The starting design is a 121-residue nanobody (VHH) directed at an esterase from Leeia. Residues are numbered sequentially along each chain, not by an antibody scheme.

Target sequence: MMMAANRLFIFLHGVGDSAAGMRGFANHFAAQFPDVAIEVPDGTLPMGPHGGRQWFPIQGVTEENRPSRVAEGLPAVVSLIKAAQAKYQVAAKDTVLIGFSQGTIMSLATVVAHPELVGAVIGFSGRFAELPSSISTETKIHLLHGEADPVMPVMLAKQAYAQLQSLGASVTLDTEPGVAHHIGAGLFQKAIGYLTV

Starting nanobody sequence: QVQLVESGGGLVQAGGSLRLSCAASGFTVEDGLVYWYRQAPGKEREWVAAIISSFGSTRYADSVKGRFTISRDNAKNTVYLQMNSLKPEDTAVYYCNVFVLRPGLVLEEYWGQGTQVTVSA

In silico complex, binder last:
Amino acid sequence: MMMAANRLFIFLHGVGDSAAGMRGFANHFAAQFPDVAIEVPDGTLPMGPHGGRQWFPIQGVTEENRPSRVAEGLPAVVSLIKAAQAKYQVAAKDTVLIGFSQGTIMSLATVVAHPELVGAVIGFSGRFAELPSSISTETKIHLLHGEADPVMPVMLAKQAYAQLQSLGASVTLDTEPGVAHHIGAGLFQKAIGYLTV
Amino acid sequence: QVQLVESGGGLVQAGGSLRLSCAASGFTVEDGLVYWYRQAPGKEREWVAAIISSFGSTRYADSVKGRFTISRDNAKNTVYLQMNSLKPEDTAVYYCNVFVLRPGLVLEEYWGQGTQVTVSA
């Protein structure tokens, strides 16, 4: 009888949101995968007086400074991943990062900078801060994106996908017509499919 | 052009209710981070409520919890602040504040011009 979780899903929310805001979305996954440990951390940095959180400072971000801001925020994200793995006694290969928006940016940066820290990324509505020059072929990366996203243009996901393919990554891209900067029902079902063994 | 137009302010007796509206144009409120702030005479502007992201998360300052409710109507591109059980200390100019999310995930901050709420004893 297995008394410990077989996998660990770690949810990384979008800018200005929180663990509390992401919990409902995470619960949809928990309902589909009752034997998986679920971790929903708050973003590592505050964002104003209103209790919203972020993973790297977003105000004043530019294409030029985004890579360095992401790099500076990454150690704290790595620490929370390792803490969750230790807490639930789950190995790297059985850990999945599930990101939305800014959380996807951090999820992708994590697997570039720390190959073998996690086994998979489910990346909703995100981008690379900087397209990678190398990537582990062991990490499974699933990019899911709304075609009508005015905040994260779908071309950013297509560029990420093309770059990852050129590097030999295990990568998929799914897009959904008529979906903006949110998670469409079809994209949610695709993510569930990828996580179903 | 981003525009935020607050309305619904006015004079109300203590214990009464008002609903403020923030009508937005130039961006979709569902994709923005939307806040209400207020500023009483001689005081610093203070945060009141937040509604953020496509998940619809809400948060409130302790001074208004249980009395105020933030909501949005995506079809009307409008955010509301329902204010119940109003007290004289709620008297202030109320401001709608938004971080508009621009392509590539870049934030731009905008403020409305404000609407006066006056709560008489």

The nanobody engages the target with all three CDR loops. In CDR2, Phe55 lies among target Met22, Phe25, Phe100 and Ile183, while Ser53 and Ser57 hydrogen-bond to target Asp17. In CDR3, Gly104 and Leu105 form backbone hydrogen bonds with target Val151. Tyr35 of CDR1 and framework residues Tyr37 and Trp47 cover target Pro49 and His50.

All structures are models, and every outcome reflects a computed assessment of the interface, not a measured affinity. Each mutant is built on, and compared with, the best design so far, called the template.

F55L/L101S is a much poorer predicted binder than the starting design. Leu55 reaches only Met22 of the hydrophobic target cluster that surrounded the phenylalanine, whereas Ser101 still touches target Val151. Loss of the ring is the likelier cause, although the substitutions are not separated.

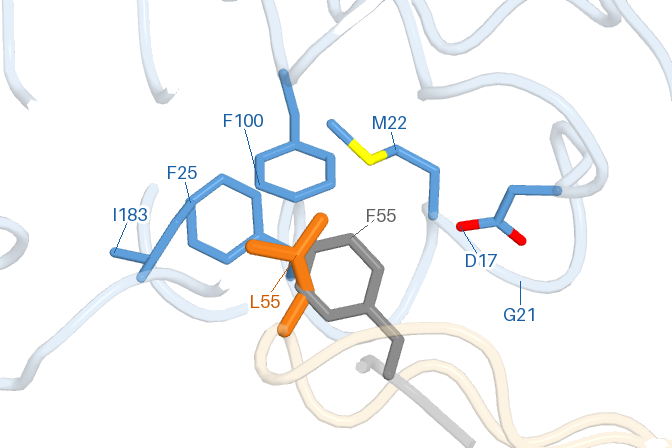
F55L near target Met22, Phe25, Phe100 and Ile183, with the old side chain in gray, the new one in orange and target residues in blue. Dashes in these pictures mark polar contacts in a single prediction; the text follows the consensus of the predictions, so the two can differ.

V106T ranks higher and becomes the template. Valine only grazed target Val61 and Arg66. Threonine, similar in shape but polar, settles against Val61, and the neighboring binder Leu105 gains a backbone hydrogen bond to Arg66. The loop may simply be better seated.

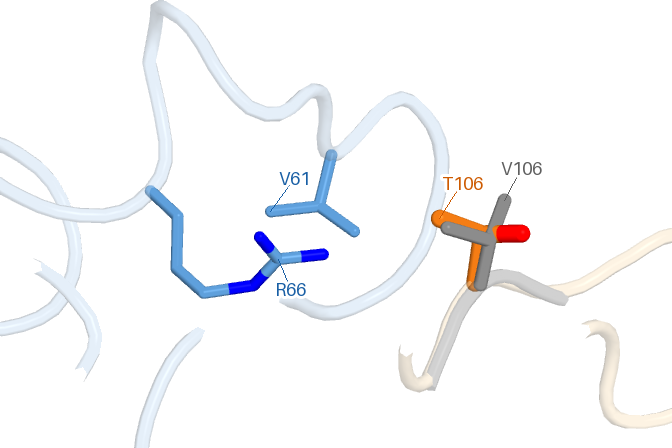
V106T with target Val61 and Arg66.

E30I/L105G is predicted to be strongly deleterious. Ile30 gains contact with target His182, where glutamate had no stable partner. Gly105, however, gives up the leucine's packing against target Ile58, Gln102 and Met152, along with its backbone hydrogen bonds. Removing this side chain and making the loop more flexible probably outweighs the gain.

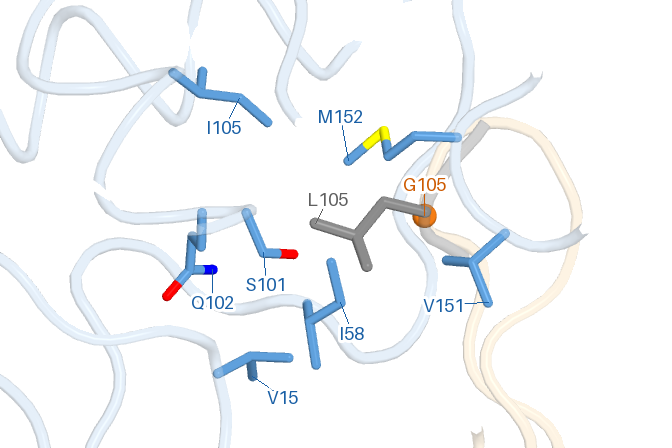
L105G with target Ile58, Gln102, Val151 and Met152.

S53Y is predicted to be neutral and is not retained. Serine, only lightly touching target Asp17 in this template, gives way to a ring that reaches target Gly14, Phe100 and His181 and hydrogen-bonds to the Val15 backbone. Binder Phe55 meanwhile loses target Met22 and Phe25, and binder Tyr35 loses a hydrogen bond to target His50, so gains and losses may cancel.

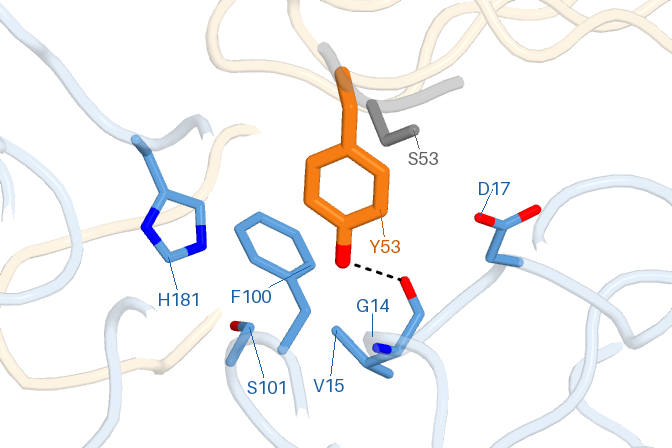
S53Y with target Gly14, Val15, Asp17, Phe100 and His181.

The L107F mutant ranks far lower. Phenylalanine keeps the leucine's contact with target Ile58 and adds Gln59, so the contacts do not explain the drop. A rigid ring may fit this spot less well.

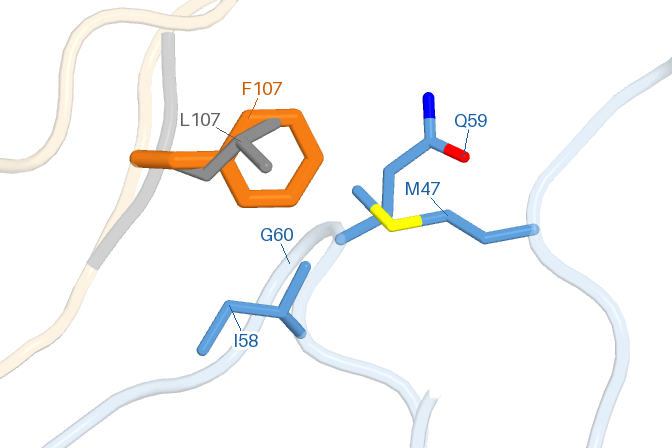
L107F with target Met47, Ile58 and Gln59.

D31Y/F99D is a better predicted binder, and both substitutions are carried forward. Asp31 in CDR1 made only glancing contacts, whereas Tyr31 lays a broad ring against target Pro150, Ala180 and His181. Asp99 in CDR3 largely gives up the phenylalanine's contact with target Met47. The tyrosine is the more obvious source of the gain, but neither substitution is tested alone.

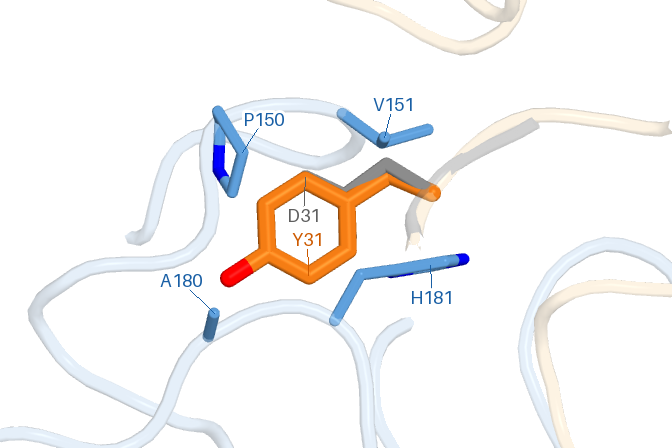
D31Y with target Pro150, Val151, Ala180 and His181.

I52V is predicted to be beneficial and joins the template. Valine touches target Asp17 as isoleucine did. In addition, binder Leu33 now reaches target Gly16, and binder Ser53 regains its hydrogen bond to Asp17. Removing one methyl group seems to let the neighbors approach this target loop more closely.

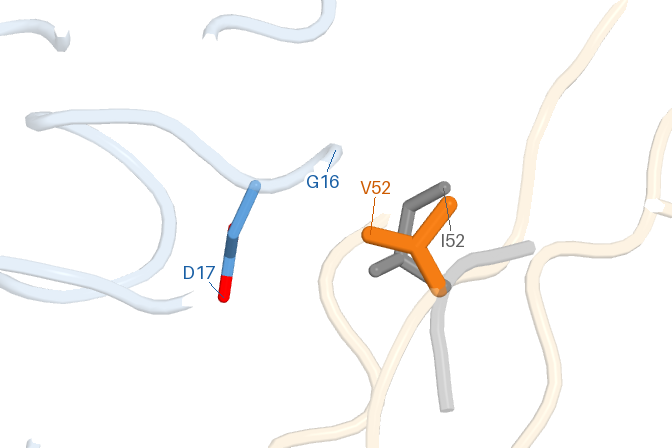
I52V with target Gly16 and Asp17.

L33V/V52I ranks much lower. The shorter Val33 loses target Gly16 and scarcely reaches Met47, while Ile52 shifts from target Asp17 to Gly51. Binder Tyr35 also loses its hydrogen bond to target His50. Undoing the previous gain probably accounts for part of the decline, and shortening residue 33 may add to it.

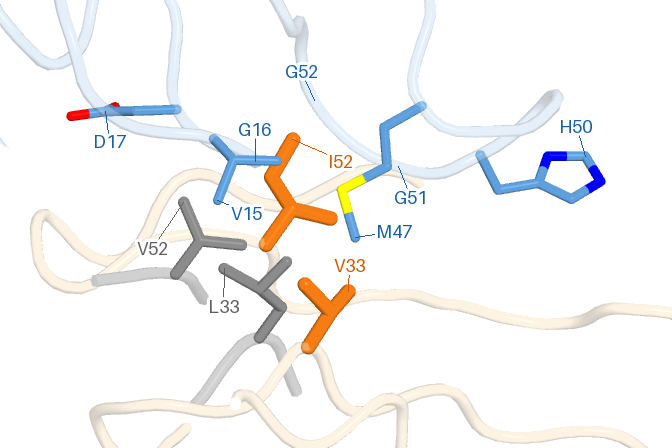
L33V/V52I with target Gly16, Asp17, Met47 and Gly51.

For F55I/L101Y, the predicted effect is very harmful. Ile55 leaves the hydrophobic cluster entirely and rests against target Asp17. Tyr101 keeps the leucine's contacts with target Val15 and Val151 and adds a hydrogen bond to the Val15 backbone. As with F55L/L101S, the vacated cluster is the likely problem, though position 101 again changes too.

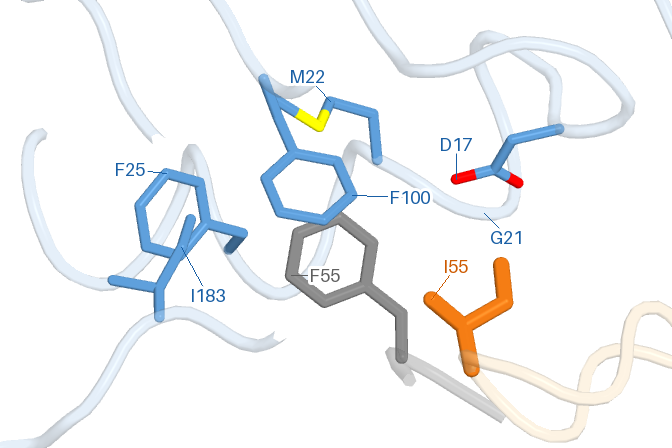
F55I with target Asp17, Met22, Phe25, Phe100 and Ile183.

Y35H/V52I is a far poorer predicted binder. His35 still touches target His50 but lacks the tyrosine's hydrogen bond to it. Ile52 touches His50 and forms a backbone hydrogen bond with target Asp17, while binder Leu33, Ser54 and Leu101 each lose a contact. This suggests a wider shift in fit, to which either substitution could contribute.

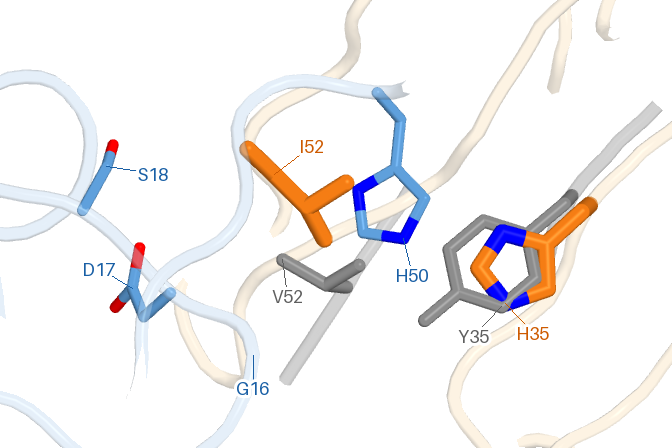
Y35H/V52I with target Gly16, Asp17 and His50.

T106L is predicted to be harmless but brings no gain, so threonine stays. Both side chains lie against target Val61, which suggests that the hydroxyl group is not essential here.

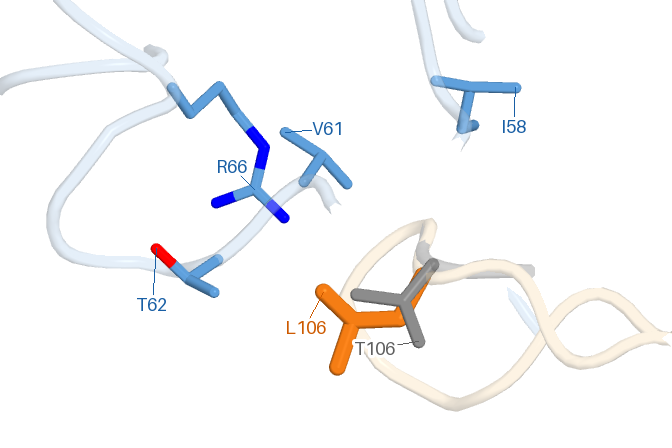
T106L with target Ile58, Val61 and Arg66.

V52Q/L107Y ranks far below the template. Gln52 trades contact with target Asp17 for packing and a hydrogen bond at the Gly16 backbone, and binder Leu33 loses its contact with that glycine. Tyr107 spreads from target Ile58 to Met47 and Gln59. The earlier L107F result makes the ring a suspect, but the longer residue 52 may also crowd its neighbors.

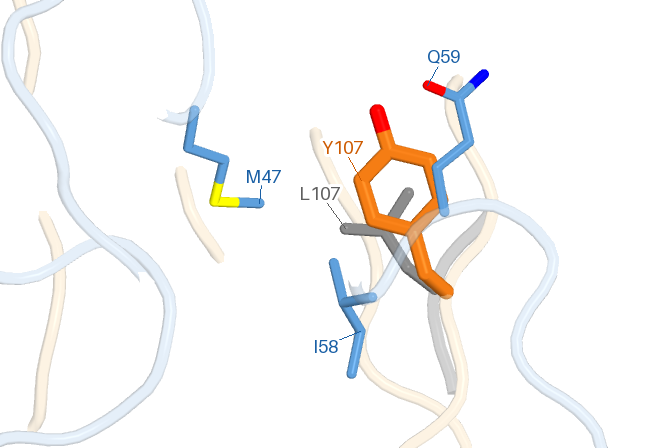
L107Y with target Met47, Ile58 and Gln59.

R59G is predicted to be deleterious. Arginine in CDR2 hydrogen-bonded to the backbone of target His50 and lay against Gly51, and glycine can do neither. Binder Tyr35 also loses its bond to His50, consistent with a looser hold on this loop.

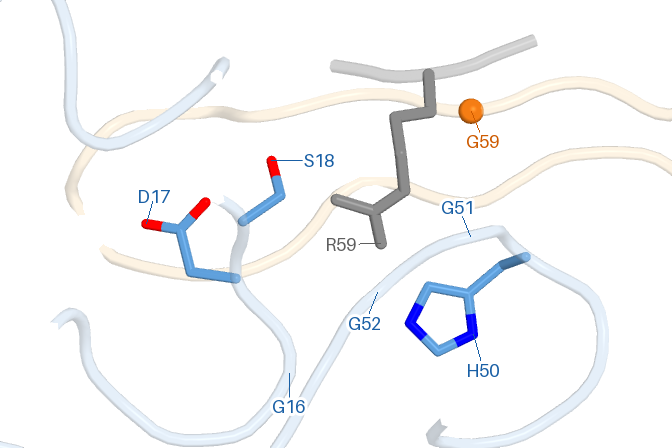
R59G with target His50, Gly51 and Gly52.

The L105V mutant is a poorer predicted binder. Valine retains target Met152 and the backbone bond to Arg66, and it touches Val151. It no longer reaches target Ile58 or Gln102, and the backbone bond with Val151 is lost. Hydrophobicity alone seems insufficient without leucine's length and shape.

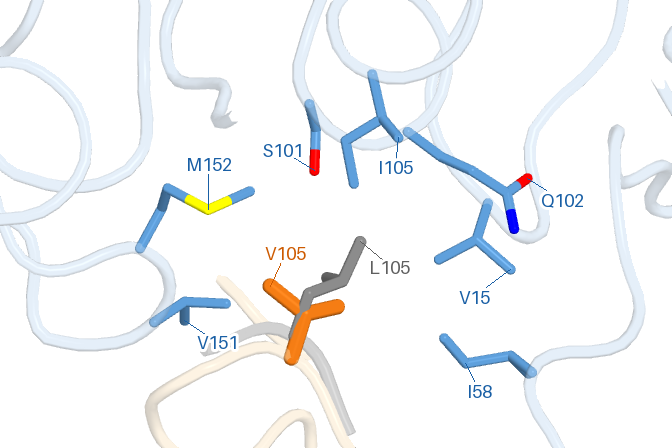
L105V with target Ile58, Gln102, Val151 and Met152.

R102W ranks about level with the template and is not adopted. Arginine and tryptophan both merely brush target Val151, which probably explains why so large a chemical change matters so little.

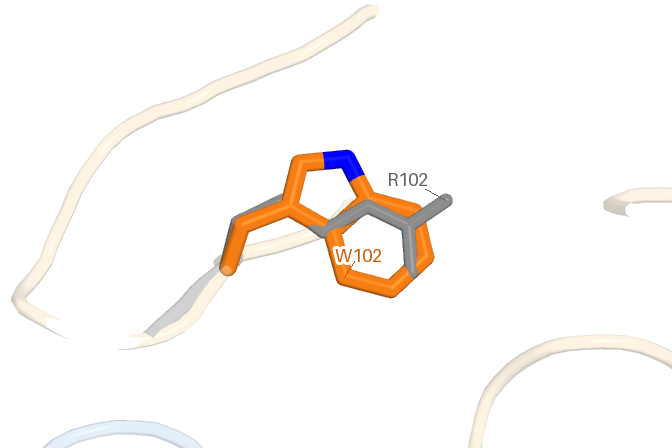
R102W, with no target residue near enough to be drawn.

With S57D, the design ranks lower. Serine's hydrogen bond to target Asp17 is replaced by a close approach of two negative charges. Repulsion likely outweighs a new contact with target Gly21, and binder Leu33 and Val52 lose their contacts with target Gly16 and Asp17, respectively.

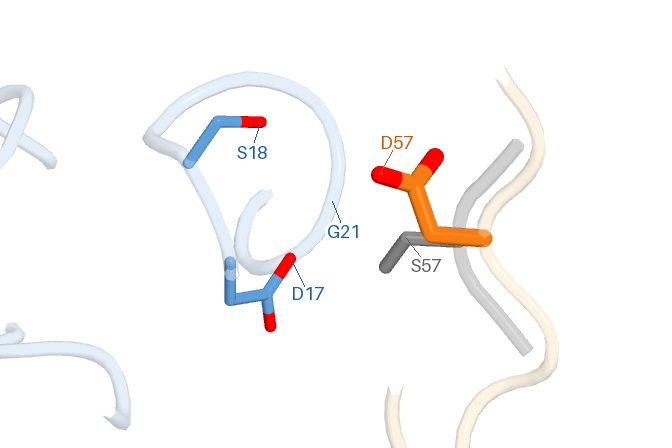
S57D with target Asp17, Ser18 and Gly21.

R59N is predicted to be neutral, and the template keeps arginine. Asparagine loses the contact with target Gly51 but preserves the hydrogen bond to the His50 backbone. Set beside R59G, this suggests that the bond matters more than length or positive charge.

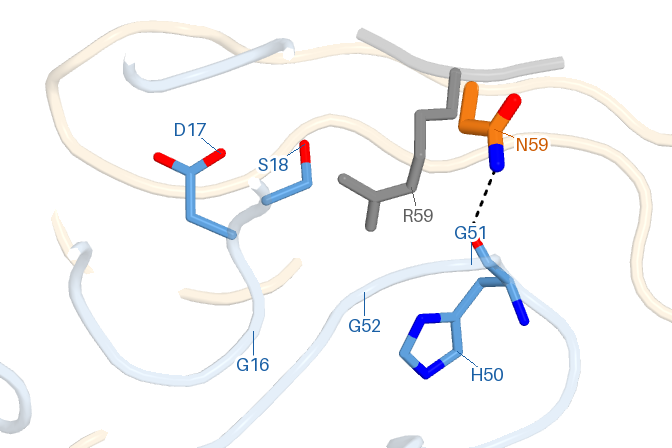
R59N with target Gly16, His50 and Gly51.

The best design overall is D31Y/I52V/F99D/V106T. It ranks far higher than the starting design, and its interface is predicted with confidence.

Final nanobody sequence: QVQLVESGGGLVQAGGSLRLSCAASGFTVEYGLVYWYRQAPGKEREWVAAIVSSFGSTRYADSVKGRFTISRDNAKNTVYLQMNSLKPEDTAVYYCNVDVLRPGLTLEEYWGQGTQVTVSA

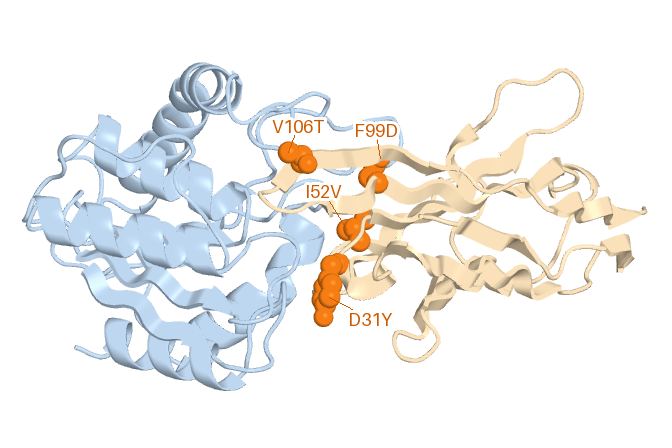
The whole final complex, with the target in pale blue, the nanobody in pale orange and side chains that differ from the start as orange spheres.

Against this target, the predictions favor a binder with two hydrophobic anchors. Leu105 spans target Ile58, Gln102 and Met152, next to the CDR3 backbone bonds with target Val151 and Arg66. Phe55 fills the cluster of target Met22, Phe25, Phe100 and Ile183, although the evidence for it comes from double mutants. Around the anchors, the models prefer a compact valine at binder position 52 and an uncharged hydrogen-bond donor at 57, both facing target Asp17, and a donor at 59 for the target His50 backbone. Tyr31 against target Pro150, Ala180 and His181 appears helpful, and Leu33 and Tyr35 seem worth keeping, though none of these is tested alone. Position 106 does as well with leucine as with threonine, and 102 tolerates tryptophan. The predictions argue against shrinking either anchor, enlarging residue 52, placing an acid at 57, stripping the side chain from 59 or putting an aromatic ring at 107, even when the substitution adds contacts.